# Fitting a minibinder to a Treponema transcription initiation protein

The starting design is a 67-residue minibinder whose three helices sit against a transcription initiation protein from an unclassified Treponema, with helices 2 and 3 making most of the contact. Every structure and binding effect here is computed rather than measured.

Target: MKYLLIIGHDDNFGPSQSLISRIMDWNEEMSERKILLDSNPLKPWIEAKTIRVRNGKPEVLPGSFSDSTEKISAYALVSCKSESEAISIACAHPMAMEAVIEVRPIWEDIAAM

Starting design: GLTRAEQLARSVAERAERRVERARSRRERRRIFDEFLDEYGEAADPFELFLAGQVFMAEALRVARRR

In silico complex, binder last:
């Protein structure tokens, strides 16, 4: 079962060198276990563009569409045996301790439902 | 023109690709990463170090997936 880990932080986030090394430890373990399928950092939220099309007219606005003070900064796509496993590996991710992670289940095999 | 963060990210990605391209194992890629962090951590502010580390990790994963 696939989950998207949405990783973020607020403006007060002050990462240390040890945080980065611990994230690499997590990435290596999850890759060895065949859990981590893909992961990338994202550019800061201020570089995002938000798009809406209304009555055939496109609107392109700078920034995120979210009002959250915790802005998305990375993602990890994971394959887990259960939601319990997805939550467990997210709790072990160093960004969960120093920032925030959302665990979002991905719909799979929709046609088989 | 590129912002300071974009210039940093581009520079780090190019260094990471060159350094990890020759790595023959996961252990060697990790050693290269640790060396990069030690070198970079002496000079960078916390946010630049975080960005640089994440960019390096992303490139290392990208290279590993190609093999």
């Amino acid at each position: 079962m696939k989950y998207l880990l949405i990783i973020g932080h607020d403006d007060n986030f002050g990462p240390s060198q040890s945080l980065i090394s611990r994230i690499m430890d997590w990435n290596e373990e999850m890759s060895e276990r065949k859990i981590l399928l893909d992961s990338n950092p994202l550019k800061p939220w201020i570089e995002a563009k938000t798009i809406r099309v209304r009555n055939g007219k496109p609107e392109v606005l700078p920034g995120s569409f979210s009002d959250s003070t915790e802005k998305i900064s990375a993602y990890a796509l994971v394959s887990c045996k259960s939601e319990s496993e997805a939550i467990s590996i997210a709790c072990a991710h160093p960004m969960a301790m120093e920032a925030v992670i959302e665990v979002r289940p991905i719909w799979e095999d929709i046609a088989a439902m | 023109g590129l912002t300071r963060a974009e210039q940093l990210a581009r520079s780090v990605a190019e260094r990471a690709e060159r350094r990890v391209e020759r790595a023959r194992s996961r252990r060697e890629r990790r050693r290269i990463f640790d060396e990069f962090l030690d070198e970079y951590g002496e000079a960078a502010d916390p946010f630049e170090l975080f960005l640089a580390g994440q960019v390096f990790m992303a490139e290392a994963l990208r290279v590993a997936r190609r093999r």

The binder's F33, L37, F50 and M57 cover a hydrophobic patch around the target's I20, I23 and M24. The binder's R26 and R30 face an acidic stretch formed by target D25, E28 and E32. Along helix 3, Q54 and A58 rest on target P41, while R62 and R65 reach target N40 and D38. From helix 1, E6 pairs with target K43.

## The contact faces of helices 2 and 3

Problem 1. What does L49→D/A58→E/R62→E, all in helix 3, do to binding?

Solution. It is predicted to weaken binding. Originally L49 grazes target Q17 and I20, A58 rests on target P41, and R62 hydrogen-bonds to target N40. The mutant cannot be placed reliably, so its contacts are unknown. Carboxylates may be unwelcome beside nonpolar surface, but no single mutation can be blamed. The start remains the working design.

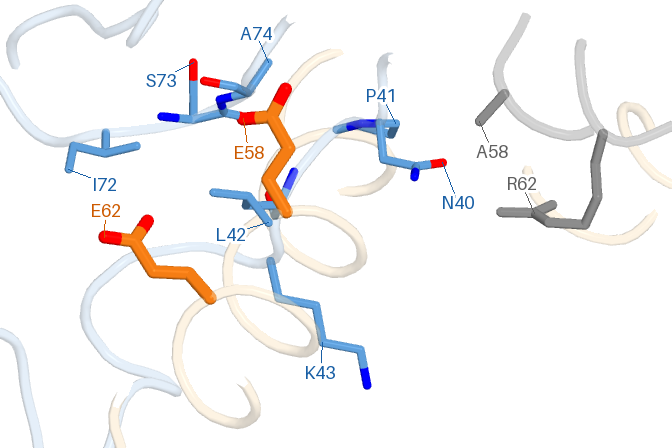
A58→E/R62→E is laid onto the earlier pose near target N40, P41 and K43, with old side chains gray, new ones orange and target residues blue. These views use one predicted model apiece and draw its polar contacts as dashes; the description keeps to bonds found in a majority of the models.

Problem 2. How does R30→H/D38→E/G53→L, spanning helices 2 and 3, fare?

Solution. This design is expected to hurt and is set aside. R30 had lain against target M24 and formed salt bridges with target D25 and E28. The binder's D38 had no stable partner, and G53 only skimmed target I20. No trustworthy pose emerges. Histidine, shorter and mostly neutral, probably cannot replace arginine, and leucine may crowd the interface.

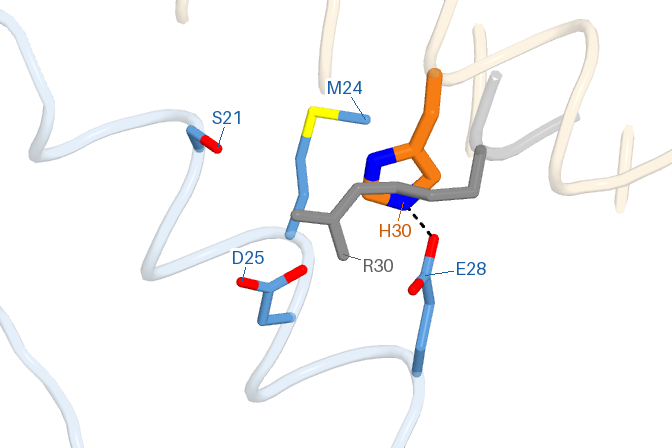
R30→H is shown with target S21, M24, D25 and E28.

Problem 3. What follows from L49→M alone, in helix 3?

Solution. Predicted binding is about unchanged, so L49 stays. Leucine brushes target Q17 and I20, whereas methionine settles against Q17. Closer contact with this polar loop residue apparently adds little.

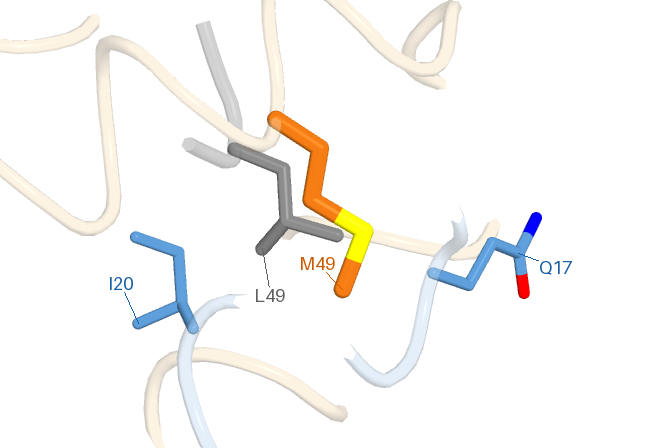
L49→M is shown with target Q17 and I20.

Problem 4. How does the complex respond to Q54→L, midway along helix 3?

Solution. Its predicted stability holds roughly level, and Q54 is retained. Leucine keeps glutamine's contact with target P41 and adds target I20. Elsewhere F33 gains target S21, while R30 stops resting on target E28. The position seems to accept either a neutral polar or an aliphatic side chain.

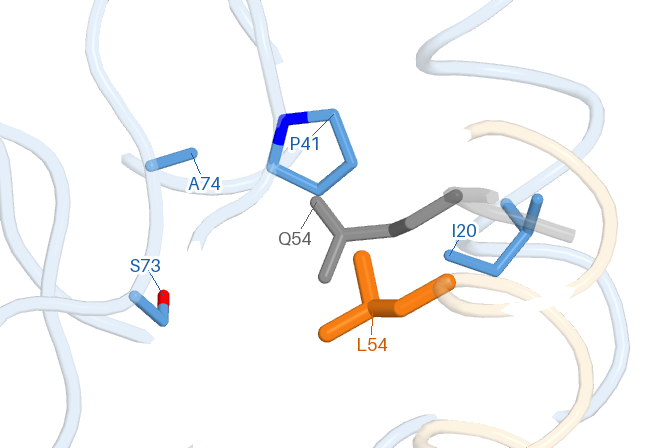
Q54→L is shown with target I20, P41, S73 and A74.

## In and behind the hydrophobic face

Problem 5. What comes of reversing a charge in helix 1 with R19→D?

Solution. The mutation is predicted to strengthen binding and enters the working design. Neither residue holds a contact with the target. Elsewhere the binder's L37 gains target Q17, and A58 leaves target P41. An effect on overall charge or helix arrangement is possible, but the contacts do not explain the gain.

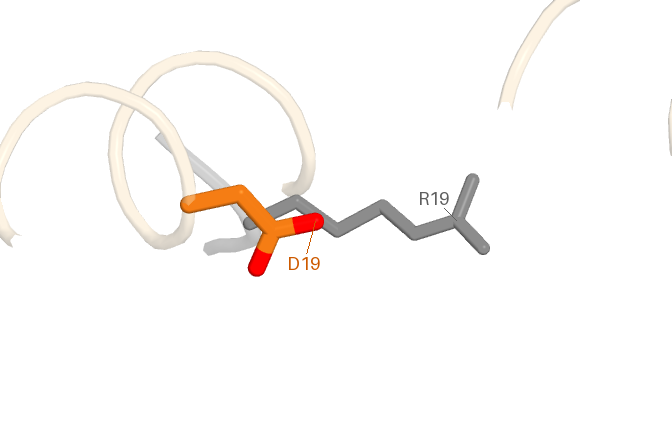
R19→D is shown with no target residue close enough to draw.

Problem 6. What is the effect of F36→M in helix 2?

Solution. It is expected to help, and it is carried forward with D19. Position 36 has no lasting target contact before or after. However, R26 gains a hydrogen bond to the backbone of target D25, R29 pairs with target E28, and F56 meets target M24, while binder D38 loses a hydrogen bond to target Q17. Flexible methionine may let the helices settle differently.

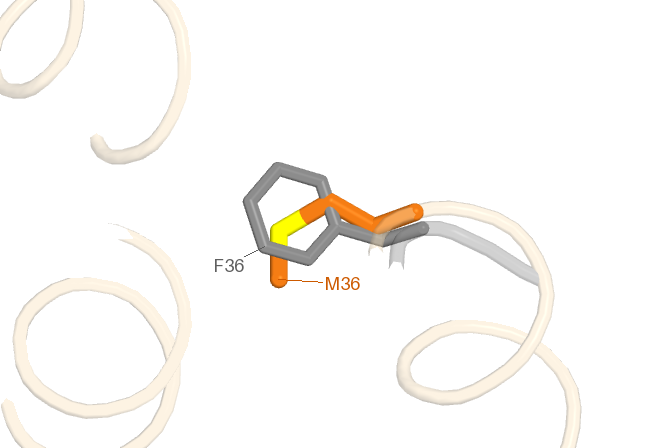
F36→M is shown with no target residue in drawing range.

Problem 7. What happens with L37→A at the next binder position?

Solution. The complex is predicted to be greatly destabilized, so leucine stays. It had reached target Q17 and I20, and alanine holds neither. Trimming the side chain probably uncovers part of the hydrophobic patch, and new contacts elsewhere, such as F47 with target H9, do not compensate.

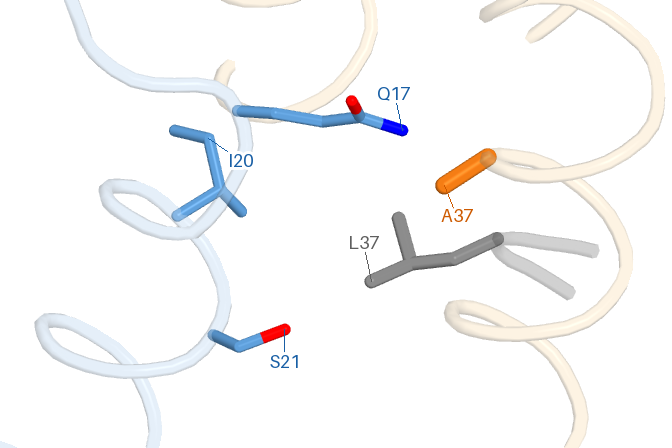
Binder L37→A is shown with target Q17, I20 and S21.

Problem 8. How does L51→E in helix 3 affect binding?

Solution. It is predicted to weaken binding sharply and is dropped. Neither side chain steadily touches the target, yet the binder shifts, separating E6 from target K43 and R29 from target E28. Leucine may support the helical bundle in a place where a charge is poorly tolerated.

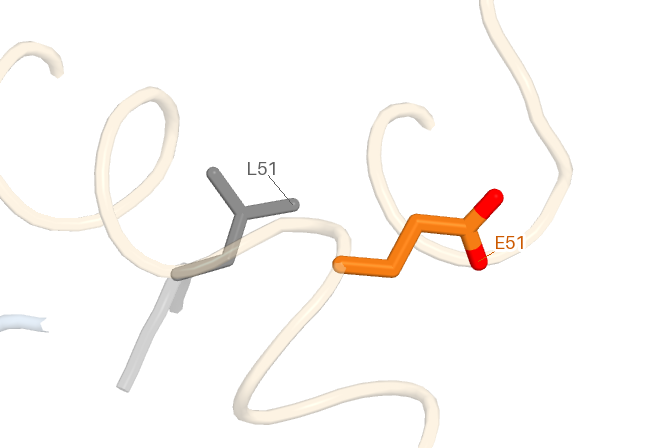
L51→E is shown with the old binder laid onto the new pose and no target residue close enough to draw.

Problem 9. What does A9→G in helix 1 do?

Solution. It is expected to hurt badly, and A9 is kept. Neither residue engages the target, though polar contacts rearrange elsewhere: R30 gains a salt bridge to target E28 as R29 loses its own. Glycine favors helices much less than alanine does, so a looser scaffold is a plausible cause.

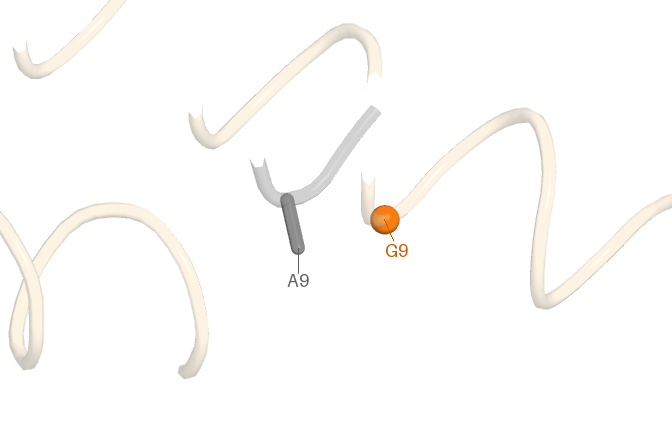
A9→G is shown with no target residue near enough to include.

## The central patch and its polar borders

Problem 10. Where does F50→Y/Q54→R/R62→T, in helix 3, leave the complex?

Solution. The set is predicted to destabilize it severely and is discarded. F50 had nestled among target F13, P15, L19, I20, I23 and M95, with Q54 on target P41 and R62 bonded to target N40. The mutant's placement is too uncertain to read. Burying a hydroxyl and a charge near this greasy surface could be costly, though the mutations are not tested separately.

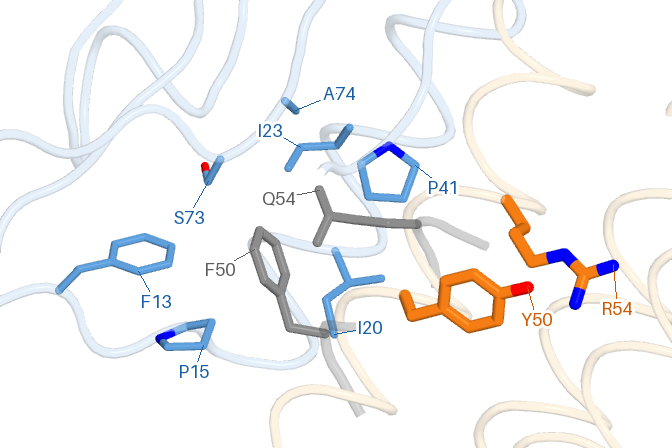
F50→Y/Q54→R is laid onto the earlier pose near target F13, P15, I20, I23 and P41.

Problem 11. What results from R26→E/A64→G/R65→I, in helices 2 and 3?

Solution. Binding is predicted to weaken greatly, and the working design stands. R26 had paired with target E32 and bonded to the backbone of target D25. A64 had grazed target S31, and R65 had engaged the target's D38 and L37 backbone. None of the replacements keeps a steady contact. Glutamate facing an acidic surface is a reasonable suspect, but its share is unknown.

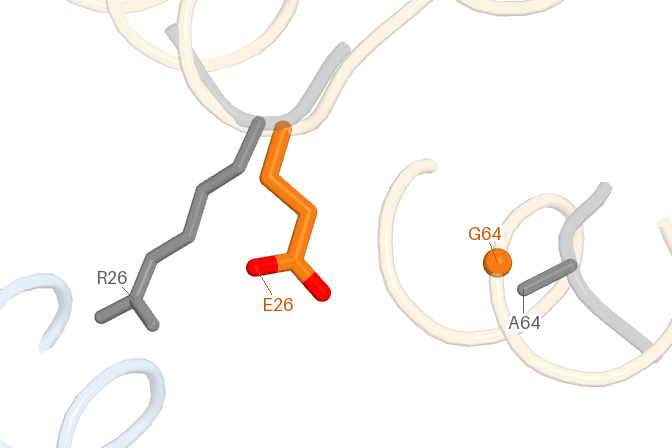
R26→E/A64→G is shown with the old binder laid onto the new pose and no target residue in drawing range.

Problem 12. How does V12→I in helix 1 fare?

Solution. It is expected to hurt considerably, so valine remains. Neither residue has a stable target partner. Elsewhere F56 leaves target M24, and R62 loses its hydrogen bond to target N40. The extra carbon might disturb the bundle, but the contacts do not account for so large an effect.

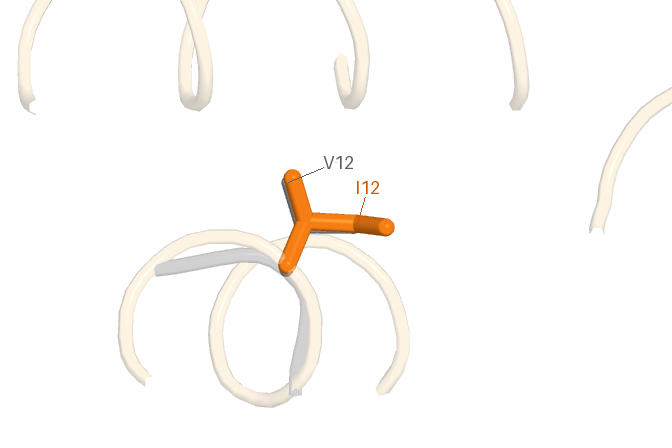
V12→I is shown with no target residue close enough to draw.

Problem 13. What does R29→Y in helix 2 mean for binding?

Solution. A large weakening is predicted, and R29 stays. Arginine had formed a salt bridge with target E28, whereas tyrosine finds no lasting partner. A positive charge probably suits this acidic neighborhood better than an aromatic ring. Since R30 picks up a bridge to target E28, the lost pair may be only part of the reason.

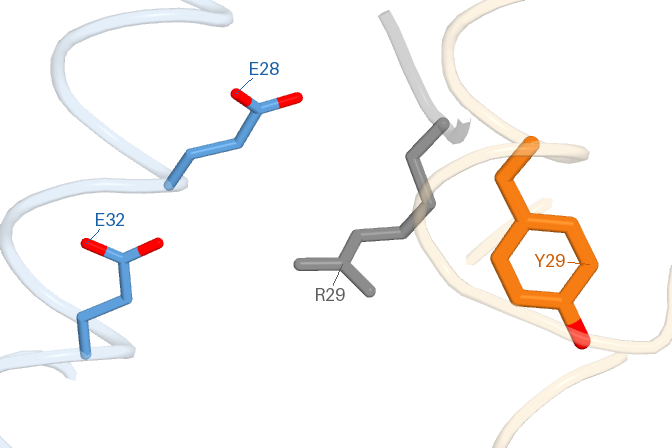
R29→Y is shown with target E28 and E32.

Problem 14. What follows from F33→S, one turn along helix 2?

Solution. It is predicted to destabilize the complex strongly and is not adopted. The phenyl ring had covered target I20 and M24, and with serine no dependable binding arrangement is found. A small polar residue presumably cannot shield those nonpolar side chains.

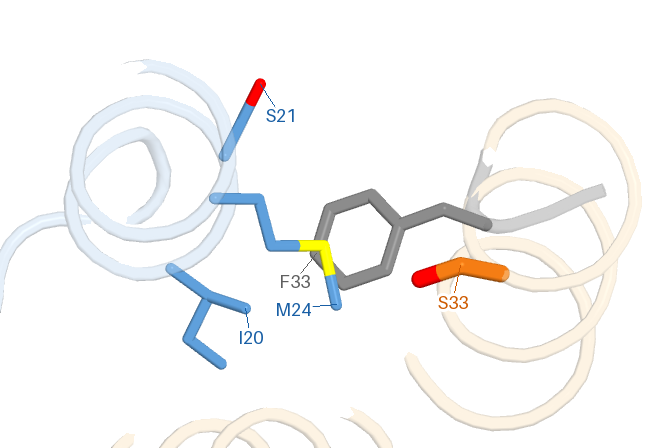
F33→S is shown with target I20, S21 and M24.

## Along helix 3

Problem 15. How does the complex respond to V55→Q/M57→I/R65→Q?

Solution. The combination is predicted to stabilize it, and all three mutations join the working design. I57 keeps methionine's contacts with target I23 and M24 and adds target I20 and N27. Q55, like valine, only skims target P41. Q65 retains the hydrogen bond to the target's L37 backbone but gives up the salt bridge to target D38. Broader packing by isoleucine may contribute, although no design isolates it.

Elsewhere R26 and R30 gain salt bridges to target E28, while R29 loses its own and E6 parts from target K43. Those same losses accompany several poorer designs, so they are unlikely to explain those outcomes alone.

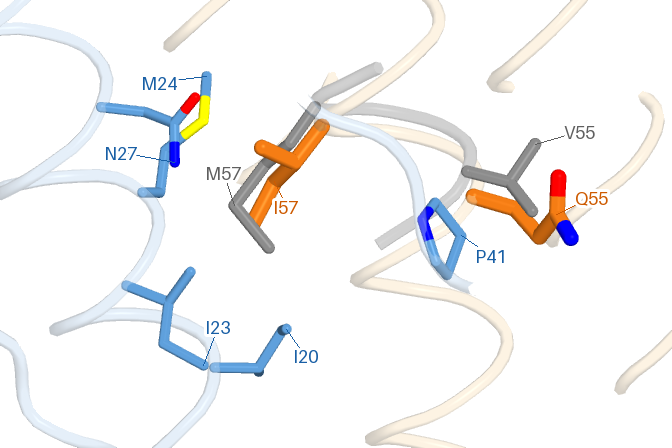
V55→Q/M57→I is shown with target I20, I23, M24, N27 and P41.

Problem 16. What is the effect of G53→S?

Solution. It is expected to hurt, so glycine is kept. Serine presses on target I20, which glycine only brushed, and I57 loses its contact with that residue. Together with the earlier design containing G53→L, this suggests there is little room for a side chain here.

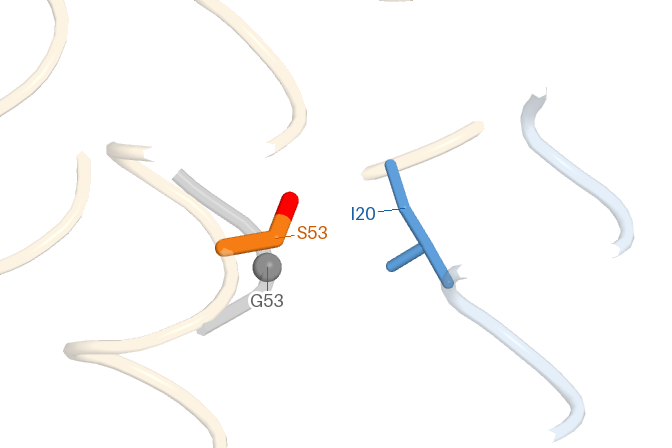
G53→S is shown with target I20.

Problem 17. What does F47→M do near the start of the helix?

Solution. It is predicted to weaken binding, and F47 remains. Both side chains lie against target F13 and P15, so the partners alone do not explain the difference. A flat, rigid ring may fit those target rings better than a flexible chain does. Binder E6 also approaches the like-charged target E47.

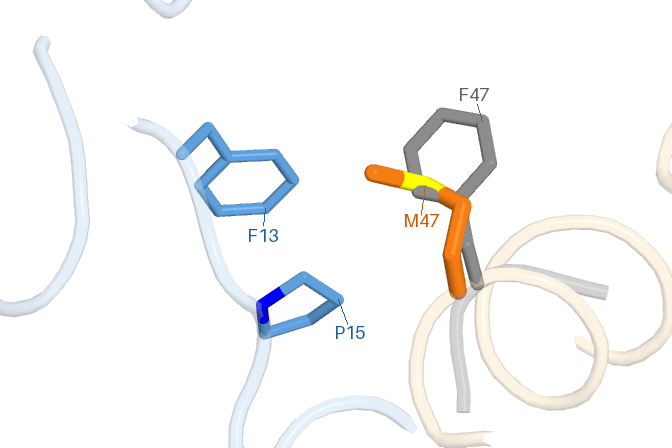
F47→M is shown with target F13 and P15.

Problem 18. How does F56→I/L61→M/R62→K fare?

Solution. This design is expected to hurt substantially and is set aside. L61 had spanned the target's L36, D38 and S39, of which methionine keeps only S39. Lysine loses arginine's hydrogen bond to target N40, while position 56 grazes target M24 either way. F33 also slips off target I20 and S21. Shape and reach seem to matter even when chemical class is preserved, but the individual effects cannot be separated.

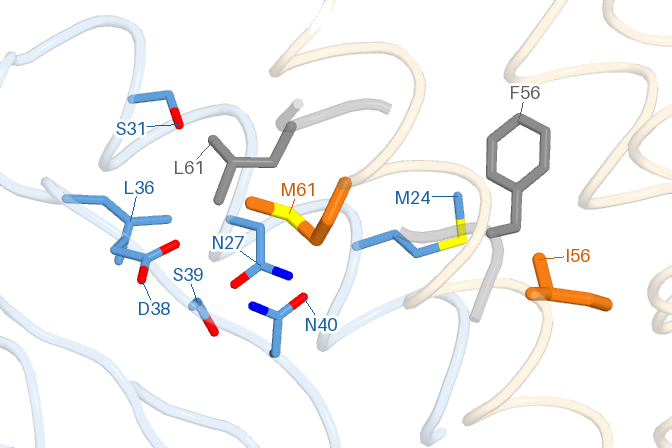
F56→I/L61→M is shown with target M24, N27, L36, D38 and S39.

## The whole interface

The best design carries R19→D/F36→M/V55→Q/M57→I/R65→Q. It is predicted to bind far better than the start, and its interface is modelled with confidence.

Final design: GLTRAEQLARSVAERAERDVERARSRRERRRIFDEMLDEYGEAADPFELFLAGQQFIAEALRVAQRR

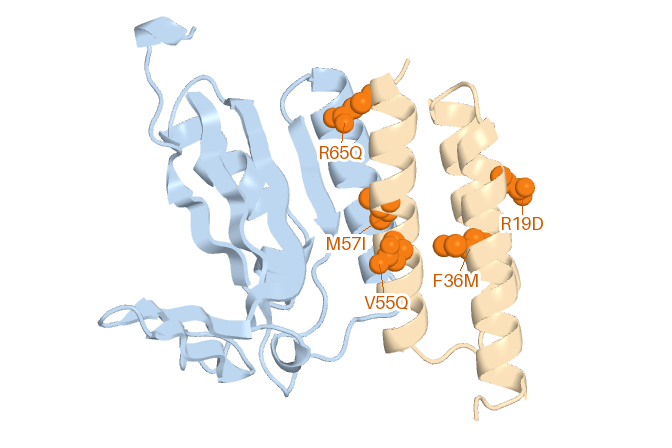
The final complex is shown with the target pale blue, the binder pale orange and side chains that differ from the start as orange spheres.

The predictions favor a binder that covers the target's I20, I23 and M24 with substantial hydrophobic side chains, here F33, L37 and I57, and sets aromatic F47 and F50 against target F13 and P15. Glycine is preferred at binder position 53, while positions 49 and 54 tolerate methionine and leucine, respectively.

Around that center, they favor arginines at binder positions 26, 29 and 30, near target D25, E28 and E32. The best model also has L61 against target L36, D38 and S39, R62 bonded to target N40, and a hydrogen-bonding side chain at 65 for the target's L37 backbone. Of these border positions, only 29 is tested alone.

The predictions argue against shrinking binder F33 or L37 and, less certainly, against adding charge beside target P41. Away from direct contact they favor D19 and M36, and they disfavor glycine at 9, isoleucine at 12 and glutamate at 51, probably because the interface depends on the bundle that holds it in place.